# A nanobody against the phenylalanine face of an ACT domain protein

A phenylalanine stood out on one strand of this target, an ACT domain-containing protein from Anaerosphaera. A leucine and a histidine lay nearby, with charged and polar side chains around them. The binder was a 115-residue nanobody. All structures and changes in binding described here were predicted by computation, and none was measured.

Target sequence: MVKQLTVFIENKPGSLHKVTEILGKNNINTVTFSLADTTDFGLLRMIVSDPERARECLKGELISTHLNDVIVVQTDRTSESMFKLVSACKDYNIQYMYVWSSRGEATGVVLKVTEGEEAEKLLKDLGFKVLNEKEAYLL

Starting nanobody: QVQLVESGGGLVQAGGSLRLSCAASGFTVRDYDMYWYRQAPGKEREWVAAIFDDSGMTEYADSVKGRFTISRDNAKNTVYLQMNSLKPEDTAVYYCYVQLTGEYWGQGTQVTVSA

Co-folded model of the target and the binder:
């Protein structure tokens, strides 16, 4: 599984800017992110190049974080591929997911599901391109 | 049907303690990240505490660290917020929150801390 950086940000102007400034100063690249909660601020979910060091840097600035275990799948952007992925996970509760486009045809999908280790094994067994930590952090 | 029901709010003097409960139904609290938020009059809703499905680790907003403790009782499918050394600034409606395939909020429970 891959480590997602969850950042608890305050609902104030400049809160997101401060996070990105700290990570940038420490040469930690952001692969993708999602600002969770449609109505409530405070959950920034990220795949970054060095999640452990990112947590330490943010903690040093009194910004609360957590590293969550997530599944990262690389697939194409077709409706068929997304349907197959979601259908493969139908017996697991998807807590959340978010996507990004890499160059070319590939799409990265971050998944947080119940029983994540079993779900990851199932996706691998079904032939999905499930990324490891090194692959996910270098996208 | 997913449901969150908060209880345990009330009026308390500064320095006092309260324990909030969030009874969950329609899902198993052990399997999800669970959160407490609060909203003071005239302010936006803010994060207070989290308990994570992995190992049960906890995190807190700086304003409540050392005073508040989030916990869960998996047998009762319930999340708690123990609030100690309460201050007037803690006066708010407290909400339990979970994200499944959608966002689910409880109705909220009022906490009022008098000087």
């Amino acid at each position: 599984m891959v480590k997602q950086l969850t950042v608890f940000i305050e609902n104030k102007p400049g809160s997101l800017h401060k996070v990105t400034e700290i990570l940038g100063k420490n040469n930690i690249n952001t692969v993708t992110f999602s600002l969770a909660d449609t109505t409530d601020f405070g959950l920034l979910r990220m795949i970054v190049s060095d999640p452990e060091r990112a947590r330490e840097c943010l903690k040093g600035e009194l910004i609360s974080t957590h590293l969550n275990d997530v599944i990262v799948v690389q697939t194409d952007r077709t409706s068929e591929s997304m349907f197959k992925l979601v259908s493969a996970c139908k017996d697991y509760n998807i807590q959340y997911m978010y996507v990004w486009s890499s160059r070319g045809e590939a799409t990265g999908v971050v998944l947080k599901v119940t029983e994540g280790e079993e779900a990851e094994k199932l996706l691998k067994d079904l032939g999905f391109k499930v990324l490891n930590e090194k692959e996910a952090y270098l996208l | 049907q997913v449901q969150l029901v908060e209880s345990g709010g009330g009026l308390v003097q500064a320095g006092g303690s309260l324990r909030l409960s969030c009874a969950a139904s329609g899902f198993t609290v052990r399997d999800y990240d669970m959160y407490w938020y609060r909203q003071a009059p005239g302010k936006e809703r803010e994060w207070v505490a989290a308990i994570f499905d992995d190992s049960g680790m906890t995190e807190y907003a700086d304003s409540v660290k050392g005073r508040f403790t989030i916990s869960r009782d998996n047998a009762k499918n319930t999340v708690y917020l123990q609030m100690n050394s309460l201050k007037p600034e803690d006066t708010a409606v407290y909400y339990c929150y979970v994200q499944l395939t959608g966002e689910y909020w409880g109705q909220g429970t009022q906490v009022t801390v008098s000087a």

Residues are numbered sequentially along each chain, not by an antibody scheme. In the starting model, the nanobody's Tyr35, Trp47, Ala50 and Phe52 surrounded that phenylalanine, the target's Phe8. CDR1 lay against the target's Gln95, CDR2 against its His66 and Lys112, and CDR3 reached its Arg45. Each candidate was made by mutating the parent sequence, the best nanobody so far, and was compared with it.

## CDR3 and its neighbours

Mutating threonine 101 to glycine was predicted to be beneficial. The threonine had only grazed the target's Ile94 and Gln95, whereas glycine hydrogen-bonded with them backbone to backbone. Removing a side chain that branches close to the backbone probably let the chains approach. This candidate became the parent sequence.

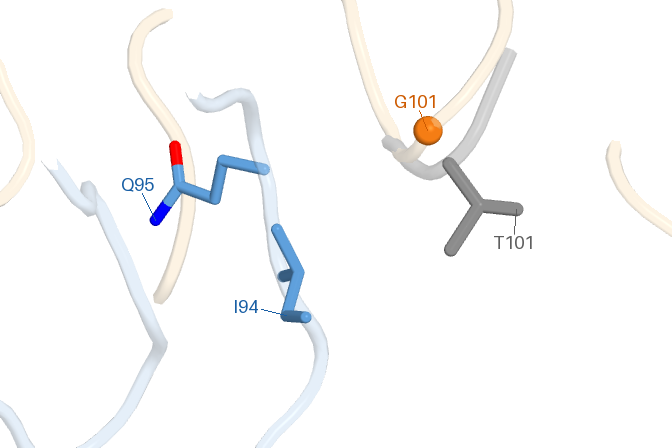
Threonine 101 to glycine beside the target's Ile94 and Gln95, with the old side chain gray, the new one orange and target residues blue. These views use one predicted model apiece and draw its polar contacts as dashes; the text goes by what most predictions agree on, which may be fewer bonds.

Glutamine 99 to threonine, together with glutamate 103 to tyrosine, was predicted to be deleterious, and the parent sequence stayed. Gln99 had hydrogen-bonded to the target's Arg45 and rested on its Tyr96, contacts the shorter threonine seemed unable to reach. Tyr103 settled against the target's Thr38 and Thr39, apparently without compensating.

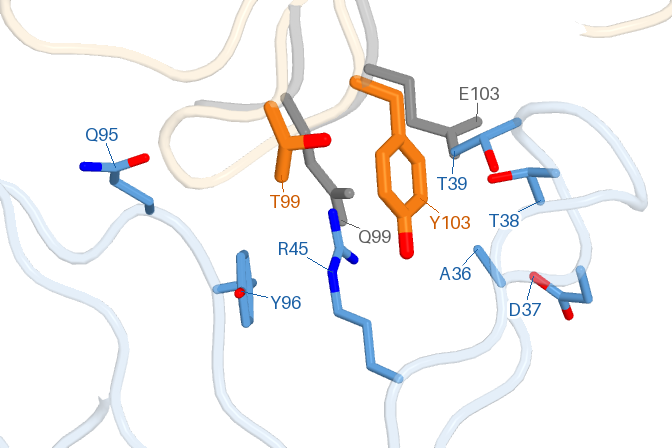
Glutamine 99 to threonine and glutamate 103 to tyrosine, with the target's Thr38, Thr39, Arg45 and Tyr96.

The next candidate paired aspartate 33 to lysine with tyrosine 97 to histidine. It was predicted to be strongly deleterious and was dropped. No reliable binding arrangement emerged. Asp33 had hydrogen-bonded to the target's Asn68, while Tyr97 had no stable contact. A positive charge near the target's Lys112 may have been unwelcome, though either mutation could have been responsible.

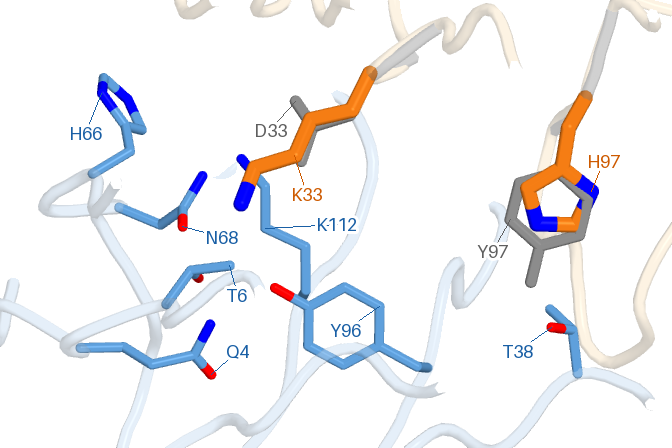
Aspartate 33 to lysine and tyrosine 97 to histidine, overlaid on the parent pose near the target's Thr38, Asn68 and Lys112.

## Around the target's Phe8 and His66

Tyrosine 32 to leucine, tyrosine 35 to tryptophan, methionine 57 to arginine and leucine 100 to isoleucine were jointly predicted to be deleterious, and none was kept. The nanobody docked differently, with Leu32 and Ile100 now on the target's Phe8. Position 32 left the target's Asn93, Gln95 and Thr114, and Trp35 and Arg57 found no lasting partners. The shift made blame hard to assign.

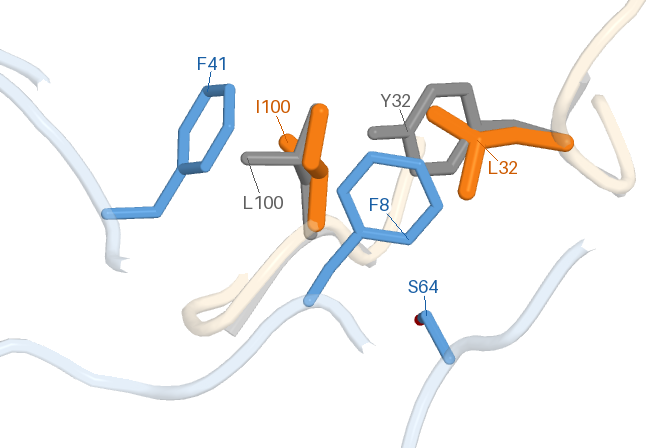
Tyrosine 32 to leucine and leucine 100 to isoleucine, with the old binder overlaid on the new pose near the target's Phe8, Phe41 and Ser64.

For phenylalanine 52 to tryptophan with aspartate 54 to threonine, the prediction was deleterious, leaving the parent sequence unchanged. Trp52 stayed on the target's Phe8 and His66, hydrogen-bonded to the histidine and reached Asn68, while Thr54 removed a repulsion from the target's Asp69. However, the nanobody's Asp33 lost its bond to Asn68 and its Glu59 left the target's Thr65. The larger ring may have displaced its neighbours.

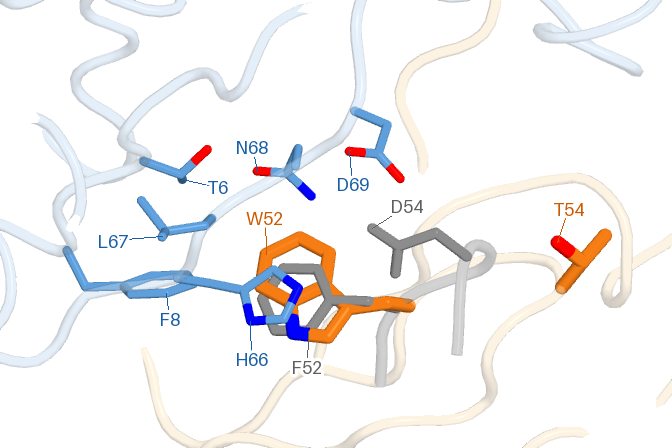
Phenylalanine 52 to tryptophan and aspartate 54 to threonine, with the target's Phe8, His66, Asn68 and Asp69.

Methionine 57 to leucine plus glycine 101 to valine was predicted to be deleterious and was set aside. Leucine lay on the target's His66 as methionine had, but Val101 lost the backbone bonding to the target's Ile94 and Gln95. Valine branches like threonine, so it plausibly restored the same obstruction. Contacts from the nanobody's Tyr32, Asp33 and Glu59 also slipped.

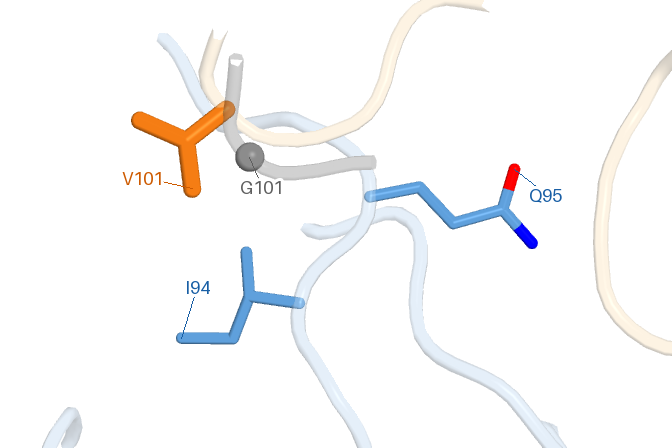
Glycine 101 to valine beside the target's Ile94 and Gln95.

## CDR1 and the surroundings of the target's Arg45

Aspartate 31 to lysine, tyrosine 32 to phenylalanine, serine 55 to aspartate and glutamine 99 to glutamate were together predicted to be beneficial, and all entered the parent sequence. Lys31 added a salt bridge to the target's Glu115, and Glu99 turned the hydrogen bond with the target's Arg45 into a salt bridge. Phe32 kept tyrosine's packing without its hydrogen bond to the target's Asn93, and Asp55 had no regular partner. Matching charges was a likely explanation, though no mutation was tested alone.

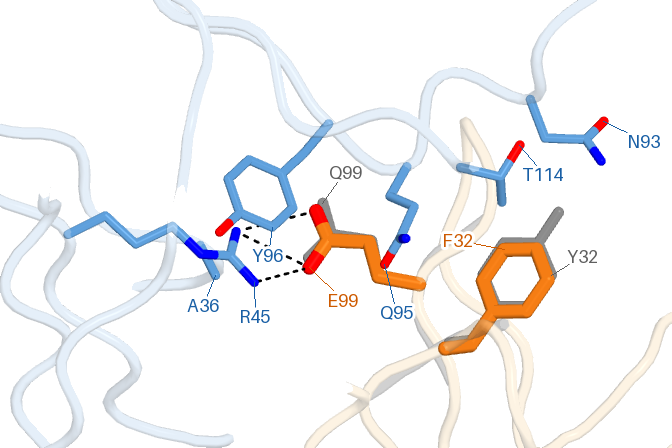
Tyrosine 32 to phenylalanine and glutamine 99 to glutamate, with the target's Arg45, Asn93, Gln95 and Thr114.

Combining phenylalanine 32 to tryptophan with phenylalanine 52 to serine was predicted to be severely deleterious, so both phenylalanines stayed. The complex could no longer be modelled with confidence. Serine removed the ring that had covered the target's Phe8 and His66, and tryptophan may have been too bulky beside its Gln95 and Thr114.

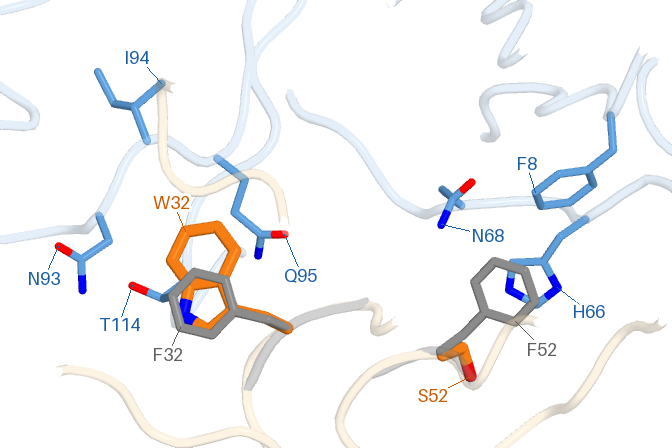
Phenylalanine 32 to tryptophan and phenylalanine 52 to serine, overlaid on the parent pose near the target's Phe8, His66, Gln95 and Thr114.

Tyrosine 35 to asparagine with aspartate 53 to serine was predicted to be highly deleterious and was discarded. The small, polar asparagine hardly reached the target's Phe8 and left its Leu43, while Ser53 gave up the salt bridge to its Lys112. The nanobody's Asp54 took over that bridge, but lost its bond to the target's His66 and came close to the like-charged Asp69.

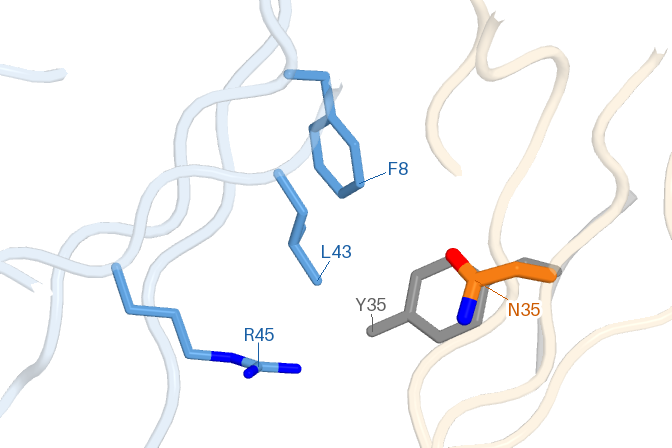
Tyrosine 35 to asparagine, with the target's Phe8, Leu43 and Arg45.

A candidate carrying alanine 50 to phenylalanine and glycine 101 to glutamine was predicted to be strongly deleterious and went no further. It had no dependable pose. Ala50 had sat directly against the target's Phe8, where an added ring might not fit. Glutamine's effect on the backbone bonding to the target's Ile94 and Gln95 could not be separated out.

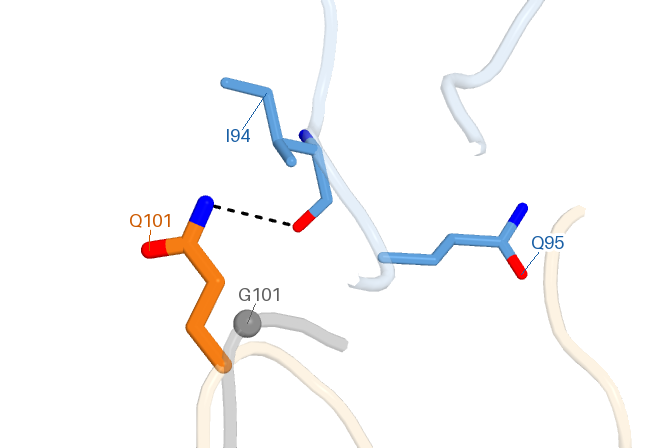
Glycine 101 to glutamine near the target's Ile94 and Gln95.

Phenylalanine 32 to tyrosine and glutamate 99 to leucine gave a strongly deleterious prediction, and the parent sequence was retained. Tyr32 recovered its hydrogen bond to the target's Asn93. Leu99 still touched the target's Tyr96 but could not pair with its Arg45. Since earlier parents had tolerated Tyr32, losing the charge at 99 was the likelier cause.

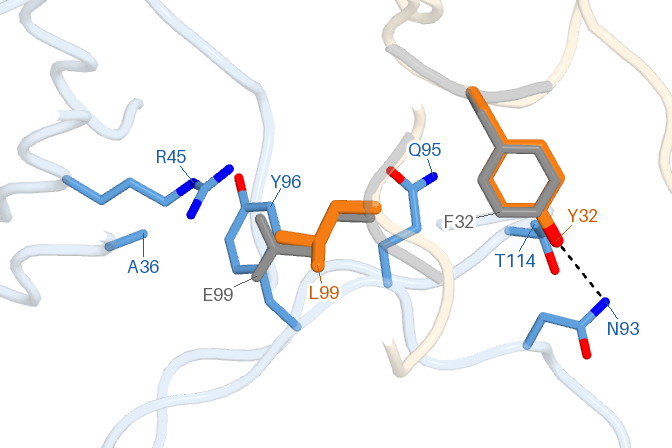
Phenylalanine 32 to tyrosine and glutamate 99 to leucine, with the target's Arg45, Asn93 and Tyr96.

## The CDR3 loop and the CDR2 strand

Leucine 100 to valine with glutamate 103 to proline was predicted to be beneficial, making this the new parent sequence. Leu100 had touched the target's Asn93, and Glu103 its Phe41. Valine only brushed the target's Ile94 and Gln95, and proline had no consistent contact, although the nanobody's Glu44 gained one with the target's Asn11. The contacts did not explain the gain; proline may have stiffened the loop.

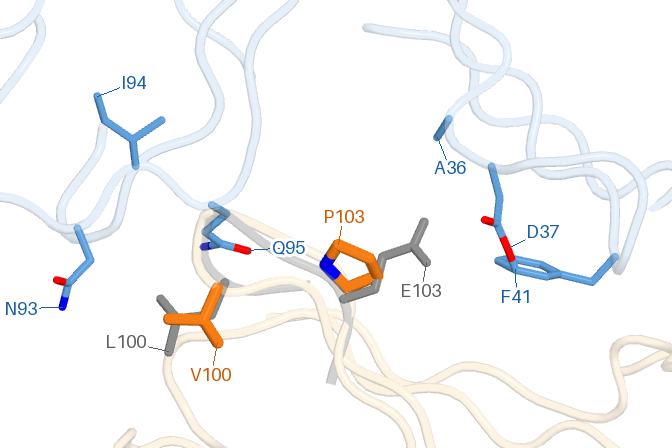
Leucine 100 to valine and glutamate 103 to proline, with the target's Phe41, Asn93, Ile94 and Gln95.

Phenylalanine 52 to leucine, alongside glycine 102 to glutamine, was predicted to be severely deleterious and was not adopted. The model settled on no credible arrangement. Leucine lacks the flat ring that had lain on the target's Phe8 and His66. Gly102 had scarcely met the target's Gln95, but the loop may have needed its flexibility.

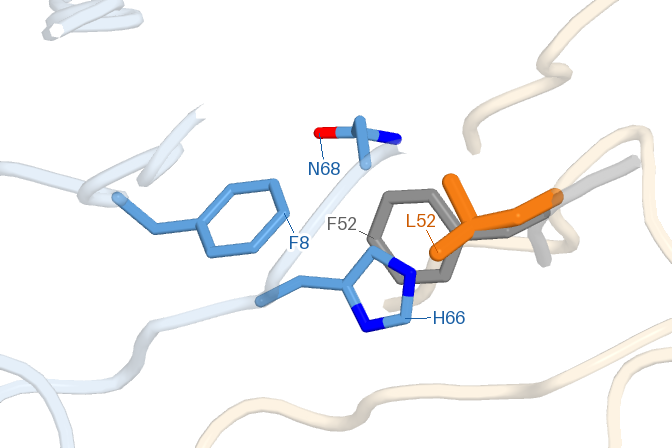
Phenylalanine 52 to leucine, with the target's Phe8, His66 and Asn68.

Changing alanine 50 to valine and tyrosine 97 to arginine was predicted to be deleterious, so neither was carried forward. Val50 still touched the target's Phe8, but the nanobody's Tyr35 left that ring and hydrogen-bonded to the target's Arg45, suggesting crowding. Arg97 only skimmed the target's Ala36 and Asp37, forming no salt bridge.

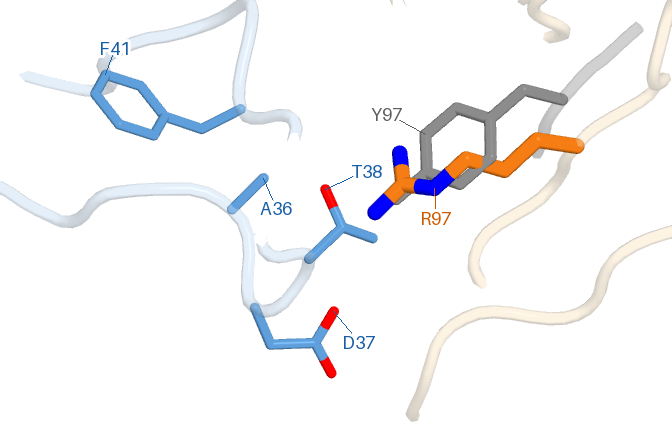
Tyrosine 97 to arginine, with the target's Ala36, Asp37 and Phe41.

## From the target's Gln95 to its Leu43

Phenylalanine 32 to glutamine with glycine 101 to glutamate was predicted to be beneficial, and both joined the parent sequence. Gln32 left the target's Thr114 but added a hydrogen bond to its Gln95. Glu101 preserved the backbone bonding and rested its side chain on the target's Ile94, so glycine was not essential. The nanobody's Asp33 also exchanged its bond to the target's Asn68 for a salt bridge with Lys112, and its Glu59 bonded to the target's His66. Neither mutation could be credited alone.

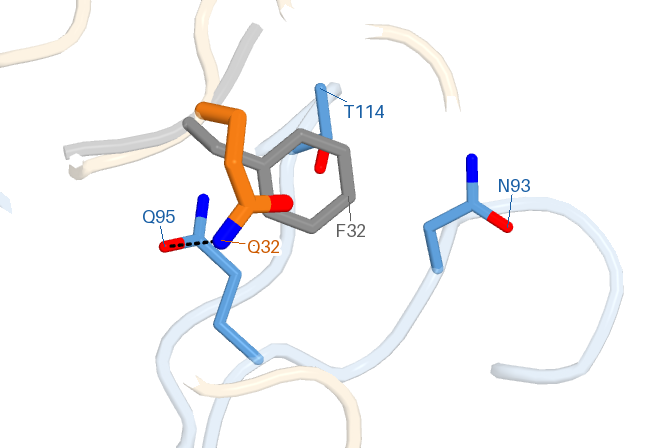
Phenylalanine 32 to glutamine, with the target's Asn93, Gln95 and Thr114.

Arginine 30 to threonine plus glutamate 99 to proline was predicted to be highly deleterious and was rejected. No convincing complex remained. Both original residues had formed salt bridges, Arg30 with the target's Glu115 and Glu99 with its Arg45, and neither replacement carried a charge. Proline may also have distorted CDR3.

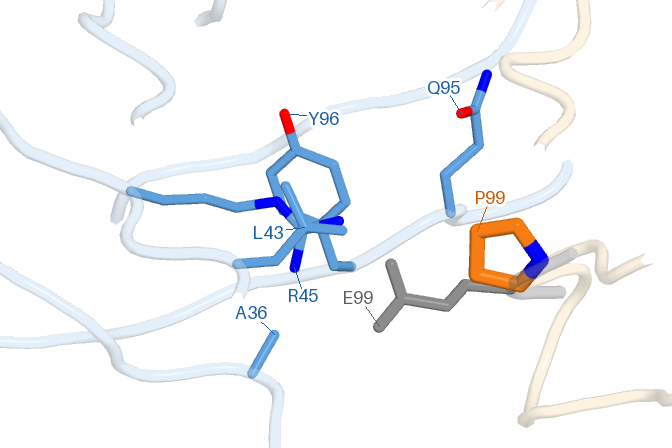
Glutamate 99 to proline, with the target's Leu43, Arg45 and Tyr96.

On its own, tyrosine 35 to phenylalanine was predicted to be neutral, and the parent sequence kept tyrosine. Both rings lay against the target's Phe8 and Leu43, which suggested that the hydroxyl contributed little.

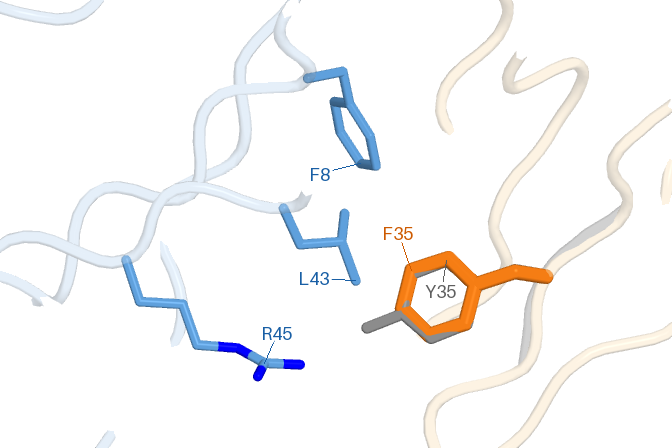
Tyrosine 35 to phenylalanine, with the target's Phe8, Leu43 and Arg45.

Aspartate 33 to leucine with alanine 50 to leucine was predicted to be strongly deleterious, and the parent sequence stood. The pose became uncertain. Asp33 had engaged the target's Gln95 and paired with its Lys112, a pairing leucine cannot make, and Leu50 probably crowded the target's Phe8.

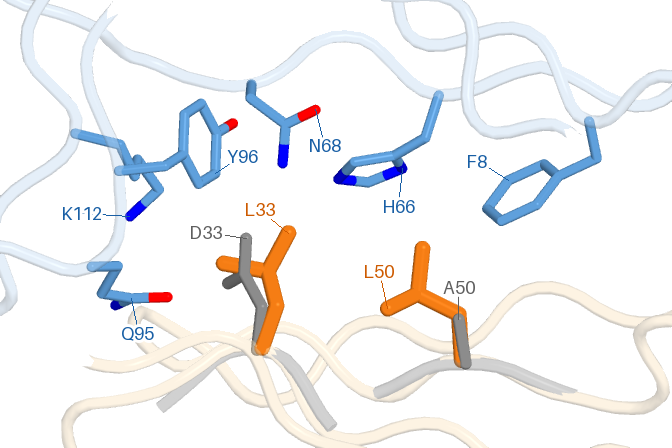
Aspartate 33 to leucine and alanine 50 to leucine, overlaid on the parent pose near the target's Phe8, Gln95 and Lys112.

## What this target wants

The best design carried Lys31, Gln32, Asp55, Glu99, Val100, Glu101 and Pro103. It was predicted to bind far better than the starting nanobody, with a confidently modelled interface.

Final nanobody: QVQLVESGGGLVQAGGSLRLSCAASGFTVRKQDMYWYRQAPGKEREWVAAIFDDDGMTEYADSVKGRFTISRDNAKNTVYLQMNSLKPEDTAVYYCYVEVEGPYWGQGTQVTVSA

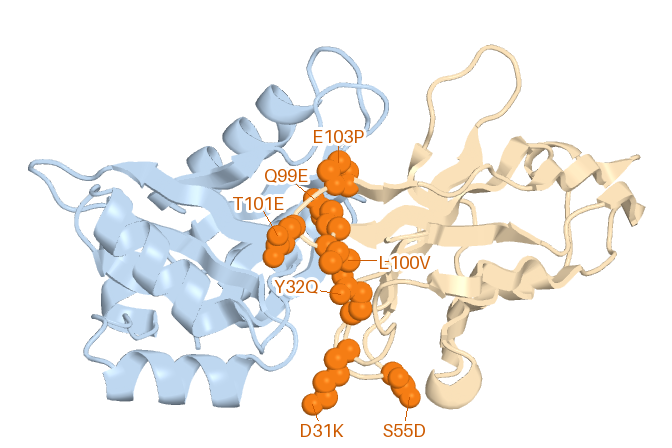
The final complex, with the target pale blue, the nanobody pale orange and side chains that differ from the start as orange spheres.

The predictions favored a snug aromatic surround for the target's Phe8: tyrosine or phenylalanine at nanobody position 35, phenylalanine at 52 and a small alanine at 50, with Trp47 alongside. Around it they favored complementary charges, with the nanobody's Glu99 facing the target's Arg45, Asp33 and Asp53 facing Lys112, and Arg30 and Lys31 facing Glu115. At the target's Ile94 and Gln95, they favored backbone hydrogen bonding through glycine or glutamate at nanobody position 101, with Gln32 bonding nearby.

They disfavored candidates that enlarged the nanobody's Ala50, replaced Phe52, removed the acid at 33, 53 or 99, or put threonine or valine at 101. Most of these mutations were tested in combination, so their individual costs remained inferences.